# A minibinder for a muconolactone isomerase domain-containing protein

Target sequence: MIMKYLVHWKMRPAPAKEVLKLLDTDLKFCLNEMKEKRLLSSYAIAGRAEGFELFEVKNHEEIHKIIANAPFGPFLEFEVWPVVDFEFSLNTLKDVLEKSV

Starting minibinder: SDDVDSFSIIIRIDTDDDVDIVLEIDVDEDGDASLSLSAYDDDGDEIYDLDLSSDDDDDVDPEFFELVAARMLAFLLQLEGATVTEIEVKEN

Here is the predicted structure of the unmutated complex.
């Protein structure tokens, strides 16, 4: 079973030296998540130090580990939403509409 | 017309923790972008360097380039004690 999670990240103010110390490690971490096909998409919010990342993992424990292990985590705030494909949502609506009173 | 063959933007930033940052964004005549970030300590020694491009001729994964660009933008927007000391635009 594969689950999709949309992760919103927002960077807090940080000193340049601390950020630079972690930058290579964070980029390497993110590249590995892409190579393992867990991190599927990354989007920046224009004009803000925030973005969205779409993950595909087995369960909520795996997304928790990914967030906890993020090297940039000391400077990031996270929100996480479990999401469903649009097709699943439509099938659910179809089932609801086909129910008797 | 106003079609630009290529251009570059160079931004220099000083920070409270004695780091000088140089961000360069280059766009070539095909519209492909590259990004470089260099950081120097107060002795002038380079302490960080990153170069990436988005063109089709490089092996850089587009998703990774976008992630790096987002991190660099977030980094620049959230630097403590930052002062922009130079902005330079060059056109060819």
């Amino acid at each position: 079973m594969i689950m999709k999670y949309l992760v919103h990240w927002k960077m807090r103010p940080a000193p340049a030296k601390e950020v630079l110390k972690l930058l290579d490690t964070d980029l390497k971490f993110c590249l590995n998540e892409m190579k393992e096909k867990r991190l599927l998409s990354s989007y920046a919010i224009a004009g803000r130090a925030e973005g969205f990342e779409l993950f595909e993992v087995k369960n909520h424990e795996e997304i928790h580990k990914i967030i906890a292990n993020a090297p940039f985590g000391p400077f990031l705030e996270f929100e996480v939403w479990p999401v469903v494909d649009f097709e699943f949502s439509l099938n659910t609506l179809k089932d609801v509409l086909e129910k008797s009173v | 017309s106003d079609d630009v063959d290529s251009f570059s933007i160079i931004i220099r930033i000083d920070t409270d923790d004695d780091v000088d940052i140089v961000l360069e964004i280059d766009v070539d005549e095909d519209g492909d972008a590259s990004l470089s970030l260099s950081a120097y300590d107060d002795d002038g020694d380079e302490i960080y360097d990153l170069d990436l491009s988005s063109d089709d001729d490089d092996d850089v994964d587009p998703e990774f380039f976008e992630l790096v660009a987002a991190r660099m933008l977030a980094f620049l927007l959230q630097l403590e004690g930052a002062t922009v000391t130079e902005i330079e635009v060059k056109e060819n």

All structures and binding effects here were predicted from computer models of the interface, not measured.

## The binder's helix, sheet and loops

The first mutant changed the binder's Tyr48 to Ala, Arg71 to Lys and Leu77 to Val. Tyr48 had lain against the target's Leu20, Leu23 and Asp24, hydrogen bonding to the last. Arg71 had formed salt bridges with target Asp26 and Glu53, and Leu77 had touched target Arg48. The combination was computed to be unfavorable, and no reliable binding arrangement emerged. Every replacement shortened a contacting side chain, so any could have been responsible.

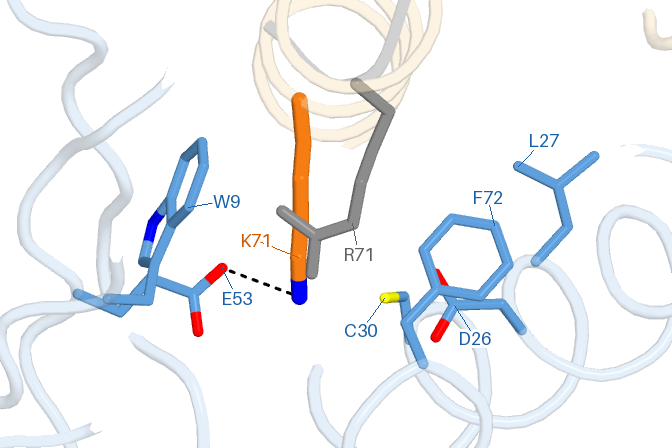
Arg71 to Lys near target Asp26 and Glu53, with the old side chain gray, the new one orange and target residues blue. Dashes in these pictures mark polar contacts in a single prediction; the text goes by what most predictions agree on, which may be fewer bonds.

Next, binder Asp17 went to Ala, Ala70 to Met and Glu80 to Phe. Asp17 had hydrogen bonded to the backbone of target Ala16 and Lys17, and Ala70 had grazed target Ala44. Glu80 had rested on target Pro13, Ala14 and Pro15, with a backbone-to-backbone hydrogen bond to Ala14. Predicted affinity decreased sharply, and the binder could not be placed with certainty. Losing the Asp17 carboxylate was a plausible cause, although the added bulk elsewhere may have contributed.

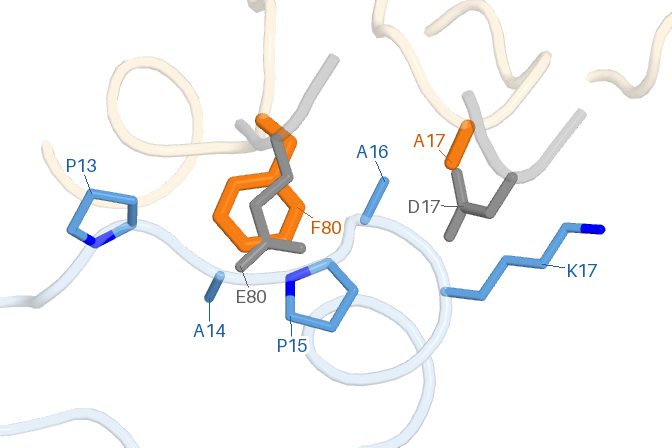
Glu80 to Phe and Asp17 to Ala beside target Pro13 through Lys17.

Changing binder Ile21 to Tyr and Glu63 to Leu altered residues that had only brushed target Ala16 and Met34, respectively. The calculation strongly disfavored this mutant and gave no dependable complex. The tyrosine may have been too large for its place in the sheet, but it was not tested alone.

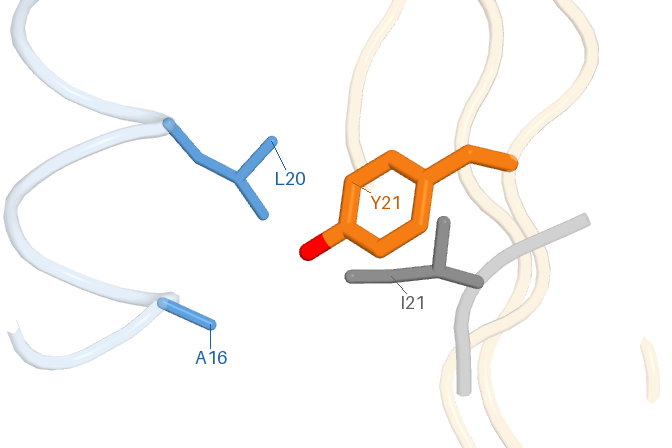
Ile21 to Tyr near target Ala16 and Leu20.

Another mutant took binder Glu66 to Gly, Leu67 to Phe and Glu80 to Gln. Glu66 had no persistent partner, Leu67 had touched target Cys30, Met34 and Ser42, and Glu80 had lined the Pro13–Pro15 loop. Predicted affinity hardly moved, and the starting design remained the incumbent. Phe67 kept only Ser42, while binder Arg71 gained target Trp9. Gln80 preserved the loop contacts, suggesting that they needed no negative charge.

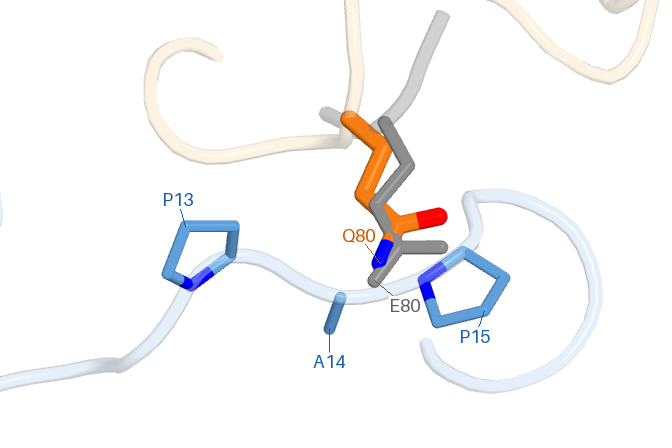
Glu80 to Gln alongside target Pro13, Ala14 and Pro15.

Binder Phe64 then went to Trp, Val68 to Met and Glu80, on that same loop, to Ile. Phe64 had covered target Leu27, Leu31 and Met34, and Val68 had met Leu27. The computed effect was about neutral. Trp64 retained only Met34, but Met68 spread across Leu27, Cys30 and Leu31, perhaps compensating. Binder Met72 also reached Leu27, and Tyr48 gained a hydrogen bond to the target's Asp24 backbone. Ile80 kept the loop contacts, including the backbone bond.

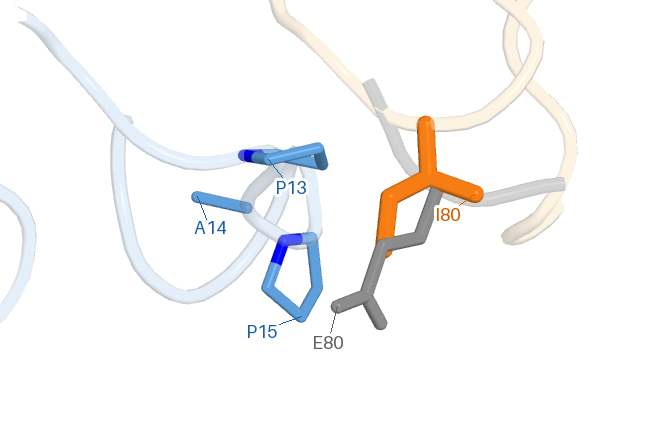
Glu80 to Ile alongside target Pro13, Ala14 and Pro15.

## Around the target's Leu20, Leu23 and Met34

Binder Ala39, a strand residue touching target Leu20, was changed to Leu. This was predicted to destabilize the complex severely, and no trustworthy docked structure resulted. The sheet probably lay too close to the target's helix here to admit a larger side chain, even a hydrophobic one.

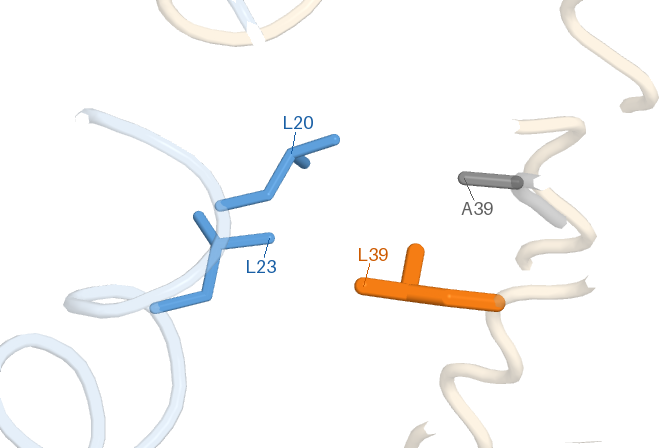
Ala39 to Leu facing target Leu20 and Leu23.

The next mutant paired binder Glu63 to Val, at the fringe of target Met34, with Glu80 to Gln, beside the target's Pro13–Pro15 loop. The calculation showed no clear preference. Val63 and binder Asp61 both settled against Met34, Gln80 kept the loop contacts, and binder Ala39 lost target Leu20. The gains and loss may have offset each other.

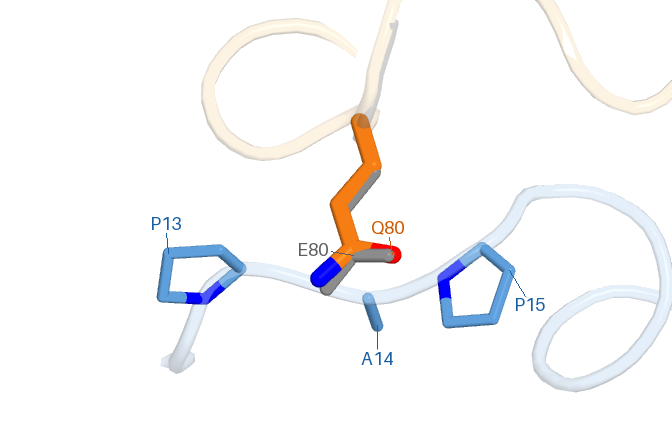
Glu80 to Gln next to target Pro13, Ala14 and Pro15.

Binder Ile11 to Gln, at a strand position with no lasting target contact, came with Met72 to Leu, at a helix position touching target Leu23. The pair was computed to be favorable, and this mutant became the incumbent. Gln11 stayed clear of the target and Leu72 still met Leu23, so the contacts did not explain the gain. The less flexible leucine may have fitted better, but neither replacement was isolated.

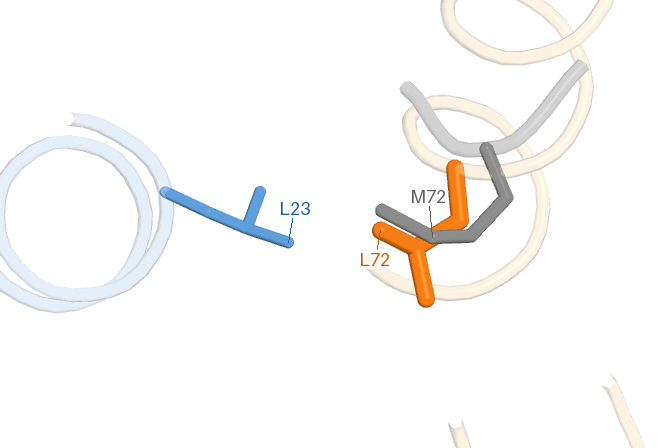
Met72 to Leu against target Leu23.

The binder's new Leu72, resting on target Leu23, was then changed to Gln. Predicted affinity fell steeply, and the binding geometry became uncertain. Since both methionine and leucine had been accommodated, the likely problem was burying a polar amide against a hydrophobic surface.

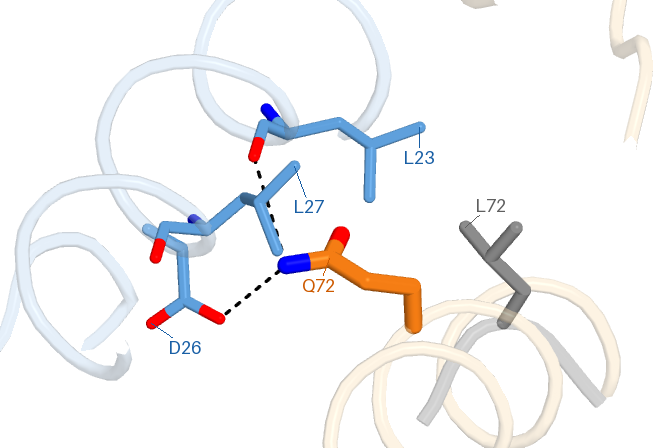
Leu72 to Gln near target Leu23, Asp26 and Leu27.

## The binder's helix and adjoining strands

One mutant changed binder Ile21 to Leu, Val68 to Ala and Phe75 to Ile. Ile21 had skimmed target Ala16, Val68 had touched target Leu27, and Phe75 had sat among the target's Met11, Val19, Leu23 and Phe72. The set was predicted to stabilize the complex, and all three replacements passed into the incumbent. Leu21 now lightly touched Leu20, Ala68 only grazed Leu27, and Ile75 kept its predecessor's partners except Leu23. Binder Arg71 gained target Cys30, and Leu77 gained target Gly47. Smaller side chains may have let the helix settle closer, though no single replacement could be credited.

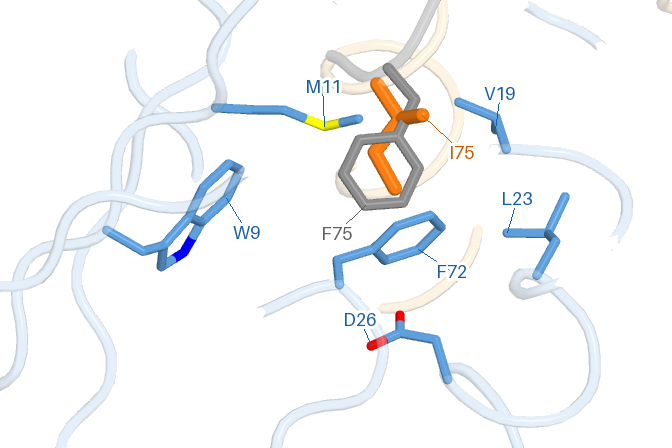
Phe75 to Ile among target Met11, Val19, Leu23 and Phe72.

Binder Leu67 to Ile and Ala74 to Asn followed. Leu67 had contacted target Cys30 and Ser42, while Ala74 had lain just within reach of target Trp9, Arg48 and Ala49. The calculation disfavored the pair. Asn74 touched Ala49 and hydrogen bonded to the backbone of target Arg48 and Glu50. Ile67 exchanged Cys30 for Met34, and binder Arg71 also lost Cys30. The new bonds may not have repaid the cost of burying an amide, or the β-branched isoleucine may have suited the helix poorly.

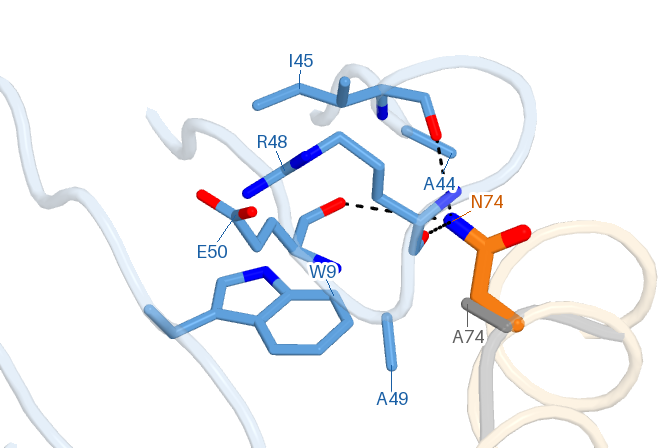
Ala74 to Asn near target Trp9, Arg48, Ala49 and Glu50.

The following mutant took binder Ala39 to Val, Arg71 to Glu and Gln78 to Leu. Ala39 had touched target Leu20, and Arg71 had contacted target Cys30 while pairing with Asp26 and Glu53. Gln78 had lain against target Met11, Arg12 and Ala49, its backbone bonded to that of Ala14. The result was computed to be highly unfavorable, with no credible bound arrangement. A glutamate facing acidic residues was a likely liability, as was renewed crowding at position 39.

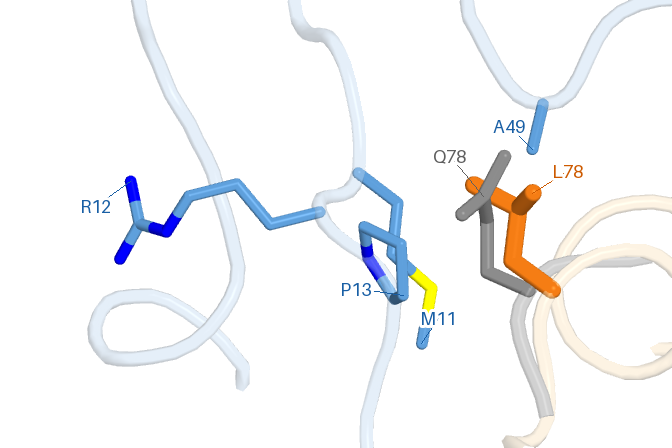
Gln78 to Leu near target Met11, Arg12, Pro13 and Ala49.

Binder Phe64, spanning target Leu27, Leu31 and Met34, went to Val, while Ala74, at the edge of target Trp9, Arg48 and Ala49, went to Leu. Predicted affinity dropped markedly. Val64 held only Leu31. Leu74 pressed on Trp9 and target Ala44, and binder Asp17 gained target Pro15, but binder Leu67 lost Cys30 and Leu77 lost Gly47 and Arg48. The valine probably left hydrophobic surface uncovered, and the leucine may have wedged the helix outward.

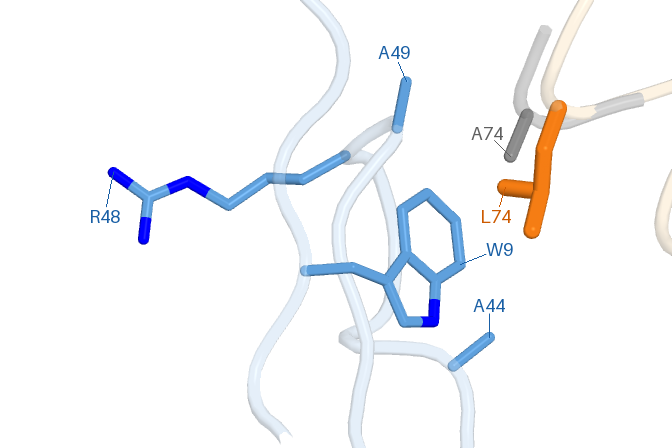
Ala74 to Leu near target Trp9, Ala44, Arg48 and Ala49.

## The target's Met11–Lys17 stretch and the binder's margins

Binder Gln78 to Ala removed the side chain that had touched target Met11, Arg12 and Ala49. Predicted affinity increased, making this mutant the incumbent. Ala78 kept Met11 and the backbone bond to target Ala14. Binder Leu67, Ala74 and Leu77 gained the target's Leu39, Trp9 and Ala49, respectively, although Ile75 lost target Val19. A small, helix-favoring residue seemed to let its neighbors fit more snugly.

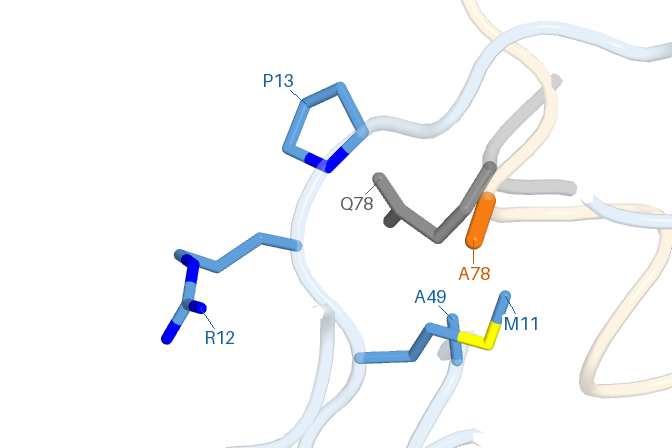
Gln78 to Ala near target Met11, Arg12, Pro13 and Ala49.

Binder Asp17, which had touched target Ala16 and hydrogen bonded to the Ala16 and Lys17 backbone, was changed to Ile. The replacement was predicted to destabilize the complex greatly. Ile17 merely leaned on Lys17, and the hydrogen bonds vanished. The aspartate had probably capped exposed backbone NH groups at the start of the target's helix, which neither isoleucine nor the earlier alanine could do.

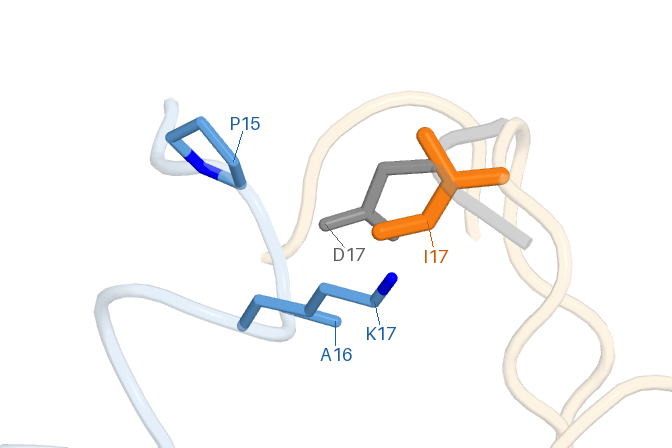
Asp17 to Ile beside target Pro15, Ala16 and Lys17.

Binder Ser6 to Pro altered a strand residue with no regular target partner. Predicted affinity was essentially unchanged. The proline also stayed away from the target, which probably explained the indifference.

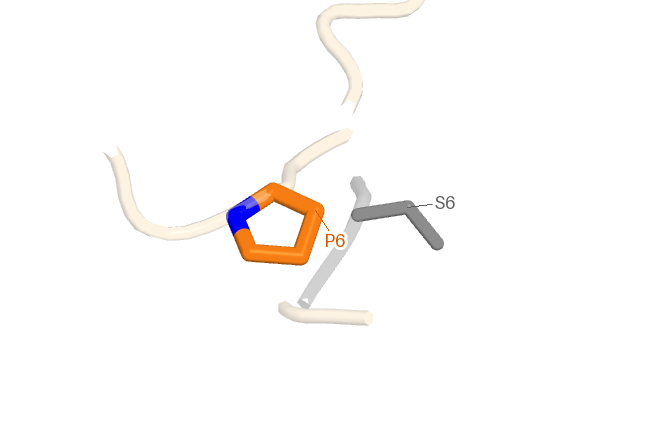
Ser6 to Pro, with no target residue close enough to be drawn.

Binder Phe64 to Tyr was combined with Ala78 to Gly. Phe64 had covered target Leu27, Leu31 and Met34, and Ala78 had touched target Met11 while bonding to the Ala14 backbone. This mutant was heavily disfavored by the calculation. Tyr64 gained a hydrogen bond to the Met34 backbone but lost Leu27, and Gly78 kept its backbone bond but lost Met11. Binder Ala39 also lost target Leu20, and Leu67 lost target Leu39. Glycine may have loosened the helix, or the hydroxyl may have shifted the ring.

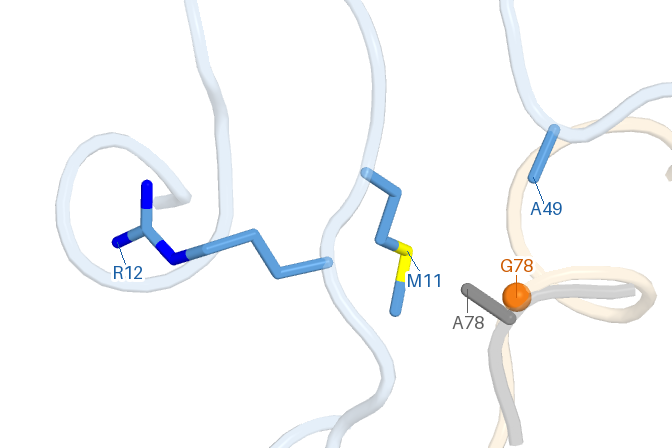
Ala78 to Gly near target Met11, Arg12 and Ala49.

Binder Ile25 to Val and Val60 to Leu changed a strand residue and a loop residue, neither in steady contact with the target. The pair was computed to be roughly neutral, and the incumbent stayed. Val25 remained out of contact, while Leu60 reached target Leu31, apparently too peripheral an addition to matter.

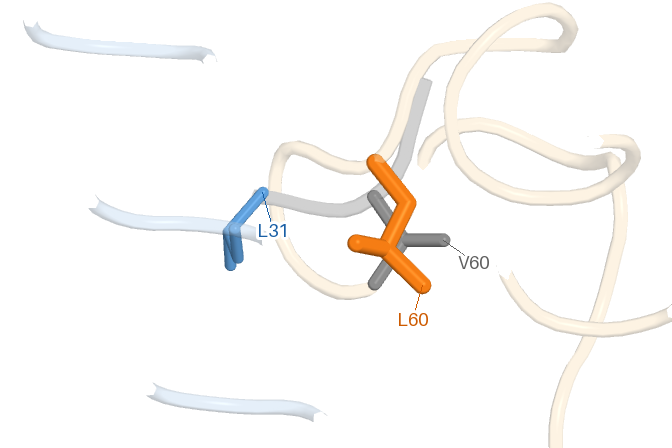
Val60 to Leu near target Leu31.

## What the predictions favor at this interface

The best design carried Ile11 to Gln, Ile21 to Leu, Val68 to Ala, Met72 to Leu, Phe75 to Ile and Gln78 to Ala. Its interface was modelled with confidence, and its predicted binding was far better than that of the start.

Final minibinder: SDDVDSFSIIQRIDTDDDVDLVLEIDVDEDGDASLSLSAYDDDGDEIYDLDLSSDDDDDVDPEFFELAAARLLAILLALEGATVTEIEVKEN

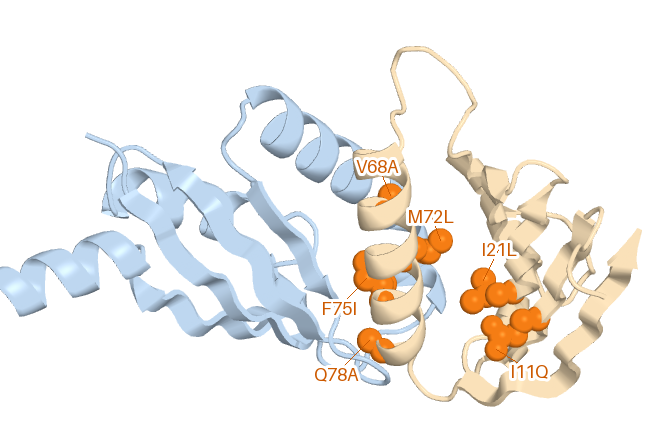
The whole final complex, with the target pale blue, the binder pale orange and side chains differing from the start as orange spheres.

The predictions favored hydrophobic cover along the target's helix: binder Leu72 on Leu23, Phe64 across Leu27, Leu31 and Met34, and Leu67 by Cys30. Binder Ile75 met target Met11 and Phe72, and Leu77 lay along target Gly47–Ala49. Where the chains approached closely, they favored alanine, at binder position 39, at 78 and, less certainly, at 74.

The favored polar groups had specific partners: binder Asp17 with the target's Ala16 and Lys17 backbone, Arg71 with target Asp26 and Glu53, and Tyr48 with target Asp24, although the last two were changed only in combinations. Binder position 80 bonded through its backbone and accepted Glu, Gln or Ile.

The clearest things to avoid were bulk at position 39, a polar side chain at 72 and loss of the hydrogen bond acceptor at 17. Combined mutants also cautioned against an acid at 71, a small residue at 64 and glycine at 78. Overall, the calculation favored a close, uncrowded hydrophobic fit over added hydrogen bonds or extra contacts at the rim.